The target is an acylphosphatase from unclassified Bacteroidota.

Target sequence: MNSVSRVRIVITGNAQRVGFRHRAFQAAVALGITGKAMYVDQSLVIEAEGNDSDLGMFISWCHKGPAGSVIDNIEVVAIEKLHSKSFDIVSGVLAAKPLVTINV

Starting antibody Fv, with VH and VL each numbered sequentially: VH: EVQLQQSGPDLVKPGASVKISCKTSGYTFTDNSMHWVKQSHGKSLEWIGGIYPDSGRTSYNQKFKDKATMTVDKSSSTGYMELRSLTSEDSAVYYCTRIGFDDDSFTITVYWGQGTLVTVSS VL: DIQMTQTTSSLSASLGDRVTITCSASQGILFSLNWYQQKPDGTVKLLIYYASKLGSGVPSRFSGSGSGTDYSLTISNLEPEDIATYYCQQFLPYPWTFGGGTKLEIK

In silico complex, binder last:
């Protein structure tokens, strides 16, 4: 009934320098969600894995965000489960890769 | 007690603008978001957008981004929505809503204003 | 955009009945669904949030269930004050969208 899923959440706007990744980690721990939070170019990208109901609550938190954040859009896409064991904060800002899903 | 008191009904001419107010009490205005909803005569409800009073941050439904402007006045705990370039299709009841999210319990509370009827005369 | 569909636009039932109102989403919404009650005078209140959690001050005869794309609101032991229109709303991605409503009448 309450299955486990993994989603990629892409938050656009000015989400940097407001502690968004750390607050996302706190929310994820509270909801039993695993995955990671990272900045990719000008976006905050969160991969979240957990029970569907807990994911819904986590995404609701993302709409609120921490104080000082500017959220223009939130996209949510289902992705393949990785069976993550923790929720990790990825340091720094990653460059977005080209749309090339080739032989890796 | 949480209350959202909207301004009274407006009868306006095509091409004009109207500004609806939503005065709040019974909660900390800056801790919660305010959203606006249109209800047309056919009973459809449409989300117009939301505003966070502490930062003024807004998110608009793309359908309304050229029609509606949301603002807040923190000193009076009042939100506003201005509708511009009015046509008969803008005749509707407009609601403000207050949405609270408790970070610790992940509880949601939602309160609605009483609605404001806007009628665009022929 | 996620389309929310309430296929039953109006429903008649007797006092004391159990009534179920359905709502479907065009894609999965991860339980991110609210139910609202709009009384004939236009007042609106939250009944259910996160598909199944009871809103503050809402009588326990109201309950919500469902998952994935299919959700329902159940009213047990129908009372006269339950005359209203009931709307579902998803709040997963923007824009937030509503079902078309189900008007409940008591015979």
């Amino acid at each position: 009934m309450n299955s486990v899923s993994r989603v990629r959440i892409v938050i656009t706007g000015n989400a940097q320098r407001v502690g968004f990744r750390h607050r996302a980690f706190q929310a994820a721990v509270a909801l039993g969600i695993t995955g990671k939070a990272m900045y990719v170019d000008q976006s905050l990208v969160i991969e979240a894995e957990g029970n569907d109901s807990d994911l819904g609550m986590f995404i609701s938190w993302c709409h609120k965000g921490p104080a000082g954040s500017v959220i223009d859009n939130i996209e949510v896409v289902a992705i393949e489960k990785l069976h993550s064991k923790s929720f990790d904060i990825v340091s720094g800002v990653l460059a977005a890769k080209p749309l090339v899903t080739i032989n890796v | 007690e949480v209350q959202l008191q909207q301004s009274g009904p407006d009868l306006v001419k095509p091409g004009a603008s109207v500004k609806i107010s939503c005065k709040t009490s019974g909660y900390t205005f800056t801790d919660n978001s305010m959203h606006w909803v249109k209800q047309s005569h056919g009973k459809s409800l449409e989300w117009i957008g939301g505003i966070y009073p502490d930062s003024g941050r807004t998110s608009y439904n793309q359908k309304f981004k050229d029609k509606a402007t949301m603002t807040v006045d923190k000193s009076s705990s009042t939100g506003y929505m201005e509708l511009r370039s009015l046509t008969s299709e803008d005749s509707a009841v407009y609601y403000c809503t207050r949405i609270g999210f408790d970070d610790d319990s992940f509880t949601i509370t939602v309160y609605w204003g009483q609605g404001t009827l806007v009628t665009v005369s022929s | 955009d996620i389309q929310m569909t309430q296929t039953t636009s109006s429903l008649s039932a007797s006092l004391g009945d159990r009534v179920t109102i359905t709502c479907s989403a065009s894609q999965g919404i991860l339980f991110s669904l609210n139910w609202y009650q709009q009384k004939p005078d236009g007042t609106v209140k939250l009944l259910i949030y996160y598909a199944s959690k009871l809103g503050s001050g809402v009588p326990s005869r109201f309950s919500g269930s469902g998952s994935g794309t299919d959700y329902s609101l159940t009213i047990s032991n129908l009372e006269p004050e339950d005359i209203a229109t009931y709307y579902c709303q998803q709040f997963l991605p923007y824009p937030w969208t509503f079902g078309g409503g189900t008007k409940l009448e008591i015979k």

All structures here, and all verdicts on whether a swap strengthens, weakens or maintains binding, are computed rather than measured.

## Mutant 1: VH 106

How does VH p.Phe106Ile compare with the starting design, the first reference?

It ranks far worse. In CDR-H3, Phe106 rests against a hydrophobic helical patch made of target Ala27, Ala30, Leu31 and Met57. With isoleucine, the complex cannot be modelled reliably, which suggests that hydrophobicity alone does not replace a broad, flat ring.

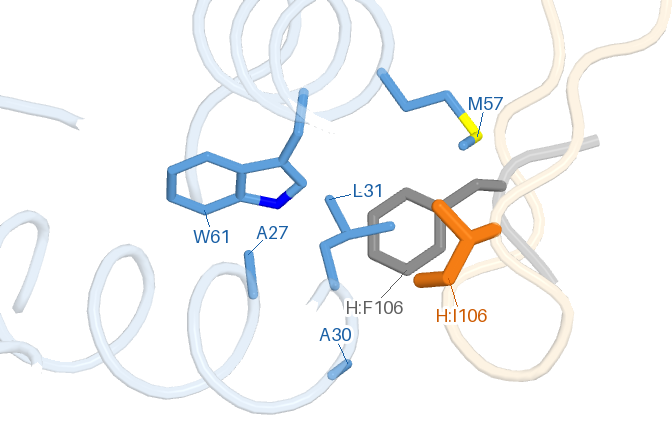
VH p.Phe106Ile beside target Ala27, Ala30, Leu31 and Met57, with the old side chain gray, the new one orange and the target's residues blue. Dashes in these pictures mark polar contacts in a single prediction; the text goes by what most predictions agree on, which may be fewer bonds.

## Mutant 2: VH 106

What happens with VH p.Phe106Val?

The calculation strongly disfavors it and finds no dependable binding arrangement. Valine is β-branched like isoleucine and smaller still, so it probably cannot span the patch from target Ala27 to Met57. Phenylalanine stays.

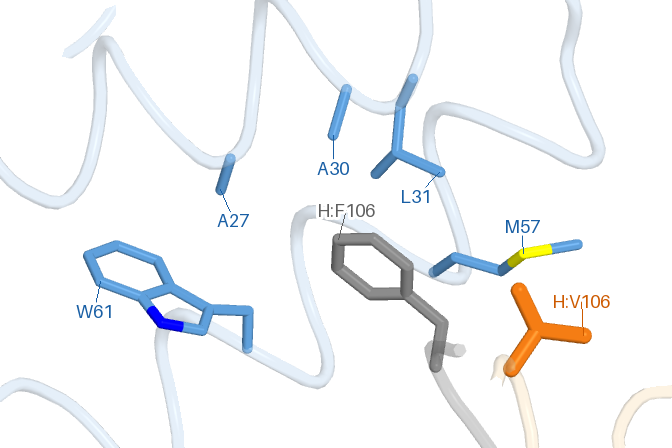
VH p.Phe106Val laid onto the reference pose, near target Ala27, Ala30, Leu31 and Met57.

## Mutant 3: VL 92

How does VL p.Leu92Arg, in CDR-L3, fare?

This mutant ranks far worse than the reference. The leucine side chain touches target Ile59, while its backbone hydrogen-bonds to target His63. The arginine version cannot be placed with confidence, perhaps because a long, charged side chain fits poorly against a nonpolar neighbor.

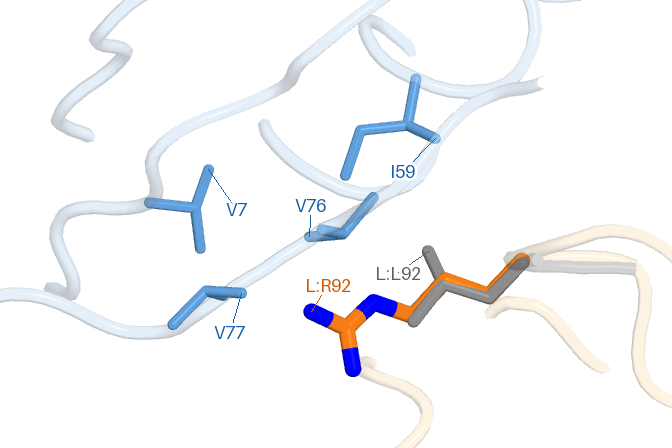
VL p.Leu92Arg superimposed on the reference pose, near target Val7, Ile59, Val76 and Val77.

## Mutant 4: VH 57

What does VH p.Arg57Ile do in CDR-H2?

It is heavily disfavored by the calculation. The arginine hydrogen-bonds to the backbone of target His63 and Lys64 and lies against target Val70 and Ile71. Isoleucine has neither that reach nor side-chain hydrogen-bond donors, a plausible reason why no trustworthy complex emerges.

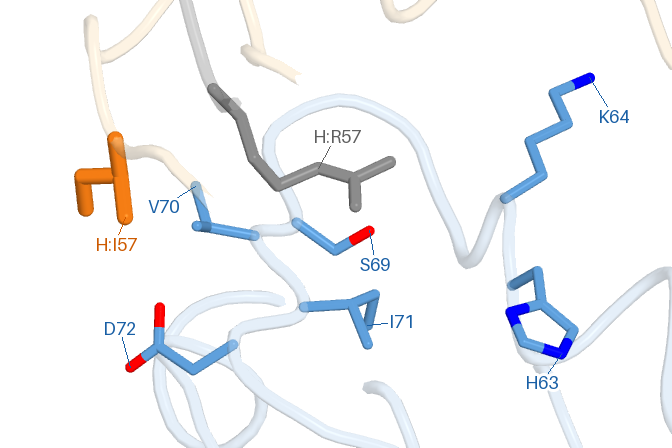
VH p.Arg57Ile with target His63, Lys64, Val70, Ile71 and Asp72.

## Mutant 5: VL 92 and 96

Where does VL p.Leu92Pro combined with VL p.Trp96Ile rank?

The pair ranks worse. Proline meets target Ser60 and His63 but gives up leucine's contact with target Ile59 and the backbone hydrogen bond. VL Trp96 only grazes target His63, and isoleucine makes no lasting contact there. New packing of VL Lys53 on target Met57 and VL Phe91 on target His63 apparently fails to compensate. Either swap could be responsible.

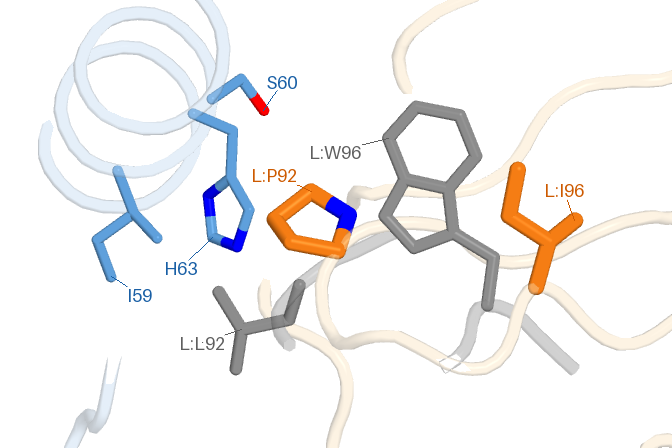
VL p.Leu92Pro and p.Trp96Ile with target Ile59, Ser60 and His63.

## Mutant 6: VL 50

What follows from VL p.Tyr50Pro in CDR-L2?

The calculation disfavors it. Tyrosine covers target Met57 and Ser60 and hydrogen-bonds to the serine, whereas proline touches target Gly56 and Met57 without that bond. VL Leu30 and Tyr94 also lose their contacts, while VH Tyr52 and Arg57 gain some along target Val70 to Asp72. The tyrosine may therefore help seat the VL side of the interface.

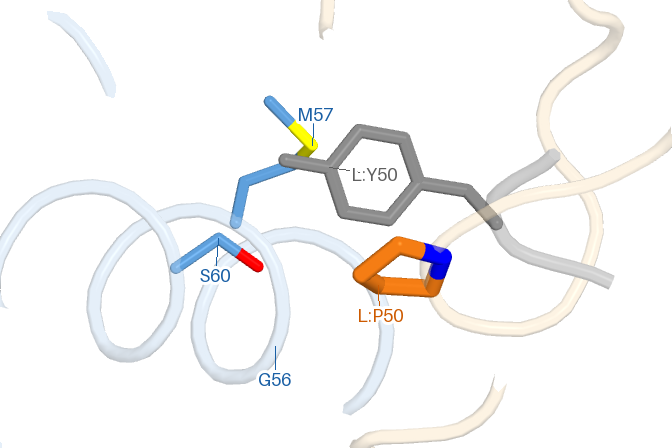
VL p.Tyr50Pro with target Gly56, Met57 and Ser60.

## Mutant 7: VH 103 and VL 92

How do VH p.Asp103Tyr and VL p.Leu92Asn perform together?

They rank far worse, and the model settles on no reliable complex. Neutral tyrosine cannot keep the salt bridge from VH Asp103, in CDR-H3, to target Lys64. Asparagine puts a polar amide where leucine meets target Ile59. Both could be costly, but this mutant cannot separate them.

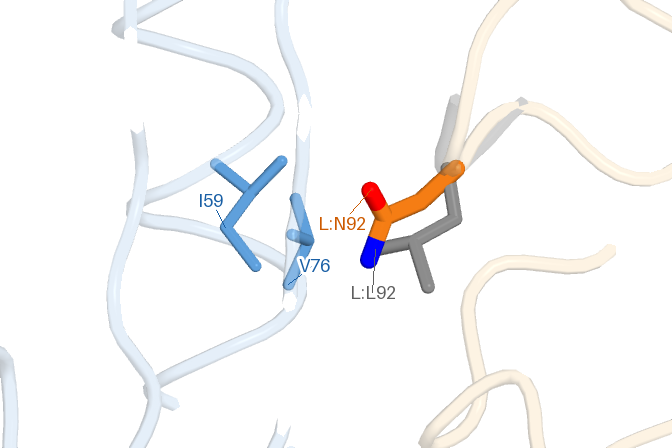
VL p.Leu92Asn laid onto the reference pose, near target Ile59 and Val76.

## Mutant 8: VH 99

What is the effect of VH p.Ile99Tyr in CDR-H3?

It is favored by the calculation and becomes the reference. Neither isoleucine nor tyrosine holds a steady contact with the target. Elsewhere, VH Asp103 gains packing against target Lys64, and VH Arg57 loses it against target Val70. These contacts do not explain the gain, although the larger ring might support the loop's shape.

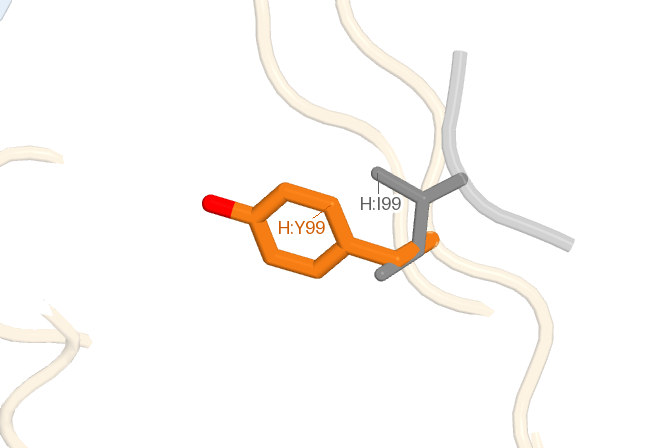
VH p.Ile99Tyr, with no target residue near enough to be drawn.

## Mutant 9: VH 57

With VH Tyr99 in place, how does VH p.Arg57Tyr fare?

It ranks far worse. In this reference, the arginine hydrogen-bonds to the backbone of target His63 and Ile71 and leans on the latter. Tyrosine, like isoleucine earlier, leaves the binding geometry uncertain, suggesting that the site prefers a flexible, positively charged hydrogen-bond donor.

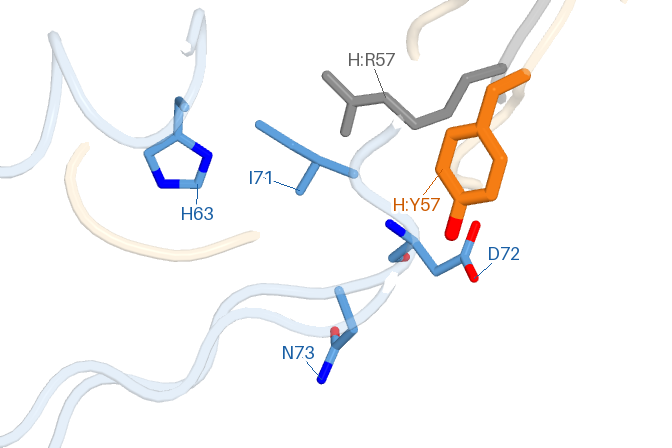
VH p.Arg57Tyr superimposed on the reference pose, near target His63, Ile71, Asp72 and Asn73.

## Mutant 10: VL 94 and 96

What comes of pairing VL p.Tyr94Arg with VL p.Trp96Phe?

The mutant ranks better, and both CDR-L3 swaps are carried forward. Tyrosine simply rests on target His63. Arginine packs against target His63 and Ile71 and hydrogen-bonds to both backbones and the histidine side chain, while its own backbone bonds to that of target Ile74. Phenylalanine also reaches target His63, which the tryptophan does not steadily touch.

Nearby, VH Ser59 gains contact with target Asp72, and VH Arg57 shifts its packing from target Ile71 to Val70 and loses its bond to target His63. The new arginine seems well suited to exposed backbone, but the credit belongs to the pair.

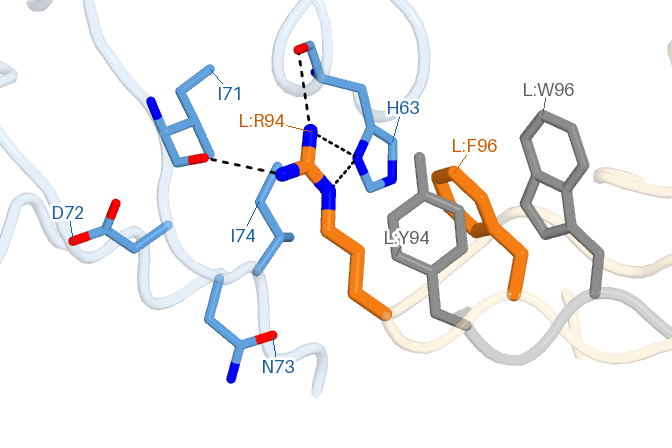
VL p.Tyr94Arg and p.Trp96Phe with target His63 and Ile71 through Ile74.

## Mutant 11: VL 92

How does VL p.Leu92His compare with the updated reference?

The calculation strongly disfavors it. Leucine now contacts both Ile59 and Val76 of the target and keeps its backbone bond to target His63. Histidine yields no convincing complex. As with arginine and asparagine, a polar group is probably a poor match for this hydrophobic spot.

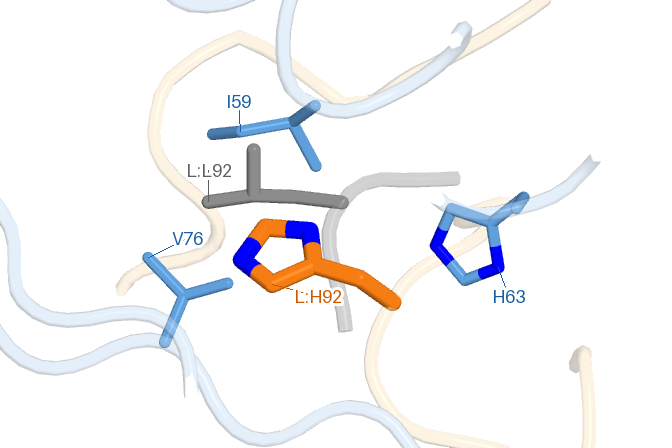
VL p.Leu92His with target Ile59, His63 and Val76.

## Mutant 12: VL 93

Where does VL p.Pro93Leu rank?

It ranks better and joins the reference. Proline only brushes target Ile74 and Val76, whereas leucine packs against that valine, probably because its longer nonpolar side chain reaches the strand. VH Phe106 also picks up target Ala27. The gain comes even though VH Ser59 lets go of target Asp72 and VL Phe91 loses a backbone bond to target His63.

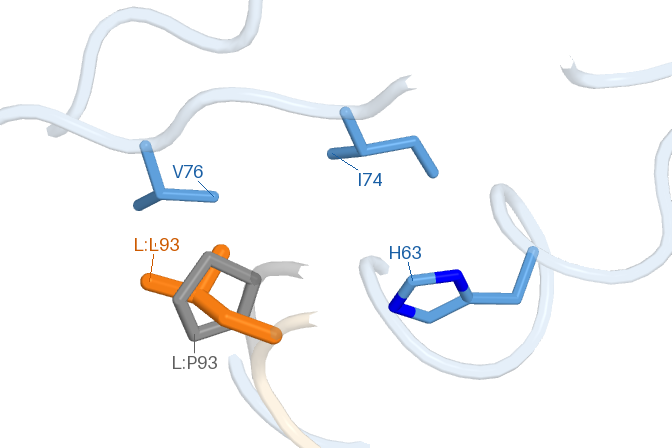
VL p.Pro93Leu with target His63, Ile74 and Val76.

## Mutant 13: VL 31

What does VL p.Phe31Asn do in CDR-L1?

This swap is disfavored. The ring lies across target Asn2, Asp52 and Ser53, while asparagine scarcely reaches the serine. A salt bridge between VH Arg57 and target Asp72 also disappears. Although the surface under the ring is polar, broad coverage appears to serve it better than a small amide does.

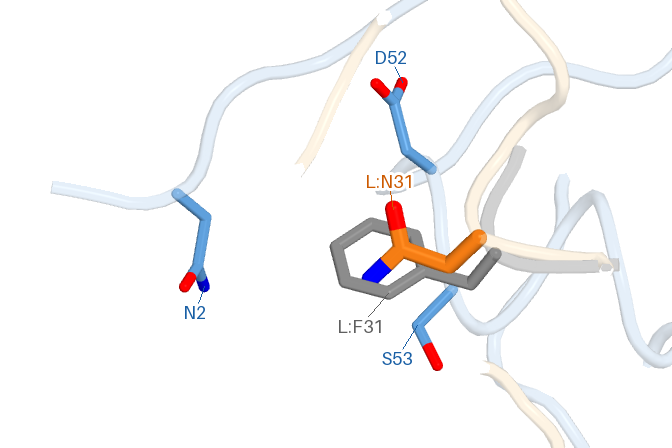
VL p.Phe31Asn with target Asn2, Asp52 and Ser53.

## Mutant 14: VH 106 and VL 92

How does the combination of VH p.Phe106His and VL p.Leu92Met fare?

It ranks worse than the reference. Histidine keeps contact with target Leu31 and Met57 but loses Ala27 and Ala30. Methionine preserves leucine's packing on target Ile59 and the backbone bond to target His63. The contacts point toward the smaller, more polar ring as the cause, though neither swap is tested alone.

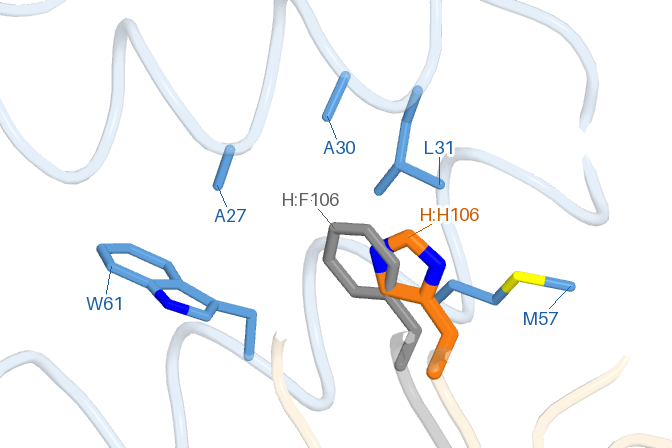
VH p.Phe106His with target Ala27, Ala30, Leu31 and Met57.

## Mutant 15: VL 96

What is the result of VL p.Phe96Lys?

The ranking is essentially unchanged, so the reference keeps phenylalanine. Lysine gives up the ring's contact with target His63. VH Arg57 trades target Val70 and Asp72 for a bond to the backbone of target Lys64, and packing on that residue passes from VH Phe101 to VH Asp103. The ring's contact therefore seems dispensable.

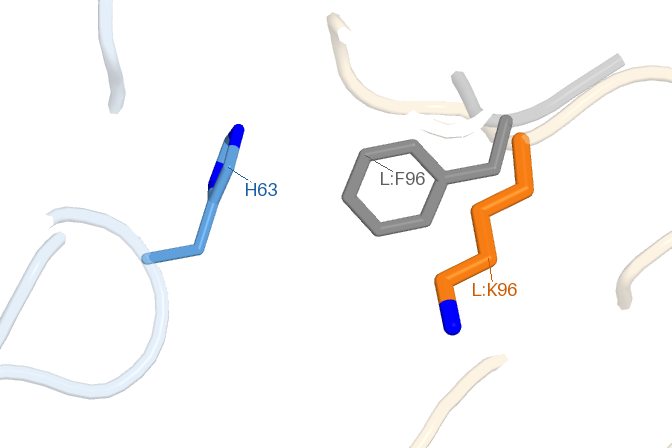
VL p.Phe96Lys with target His63.

## The best design and what the target wants

The best design is mutant 12, which carries VH p.Ile99Tyr with VL p.Pro93Leu, p.Tyr94Arg and p.Trp96Phe. It ranks far better than the start, and its interface is predicted with confidence.

Final sequence: VH: EVQLQQSGPDLVKPGASVKISCKTSGYTFTDNSMHWVKQSHGKSLEWIGGIYPDSGRTSYNQKFKDKATMTVDKSSSTGYMELRSLTSEDSAVYYCTRYGFDDDSFTITVYWGQGTLVTVSS VL: DIQMTQTTSSLSASLGDRVTITCSASQGILFSLNWYQQKPDGTVKLLIYYASKLGSGVPSRFSGSGSGTDYSLTISNLEPEDIATYYCQQFLLRPFTFGGGTKLEIK

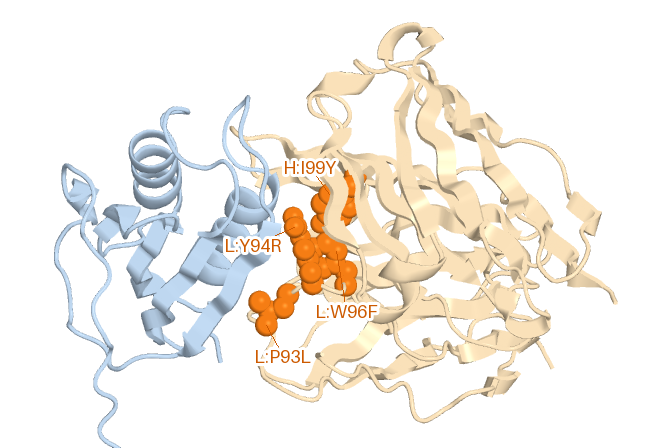
The whole final complex, with the target pale blue, the binder pale orange and side chains that differ from the start as orange spheres.

On and around the target's helices, the predictions favor large aromatic side chains: VH Phe106 on target Ala27, Ala30, Leu31 and Met57, VL Tyr50 on target Met57 and Ser60, and VL Phe31 over target Asn2, Asp52 and Ser53. VH Phe101 packs against target Ser60, Trp61 and Lys64, and VH Asp103 forms a salt bridge with that lysine, though neither contribution is tested in isolation.

Toward the target's strands, they favor leucines at VL 92 and 93, against target Ile59 and Val76. They also favor arginine at VH 57, beside target Val70 and Asp72, and, as part of a paired swap, at VL 94, beside target His63 and the Ile71 backbone. Tyrosine is preferred to isoleucine at VH 99 despite making no steady contact, and VL 96 accepts either phenylalanine or lysine.

The calculations argue against β-branched residues at VH 106, polar or charged ones at VL 92, isoleucine or tyrosine at VH 57, proline at VL 50 and asparagine at VL 31.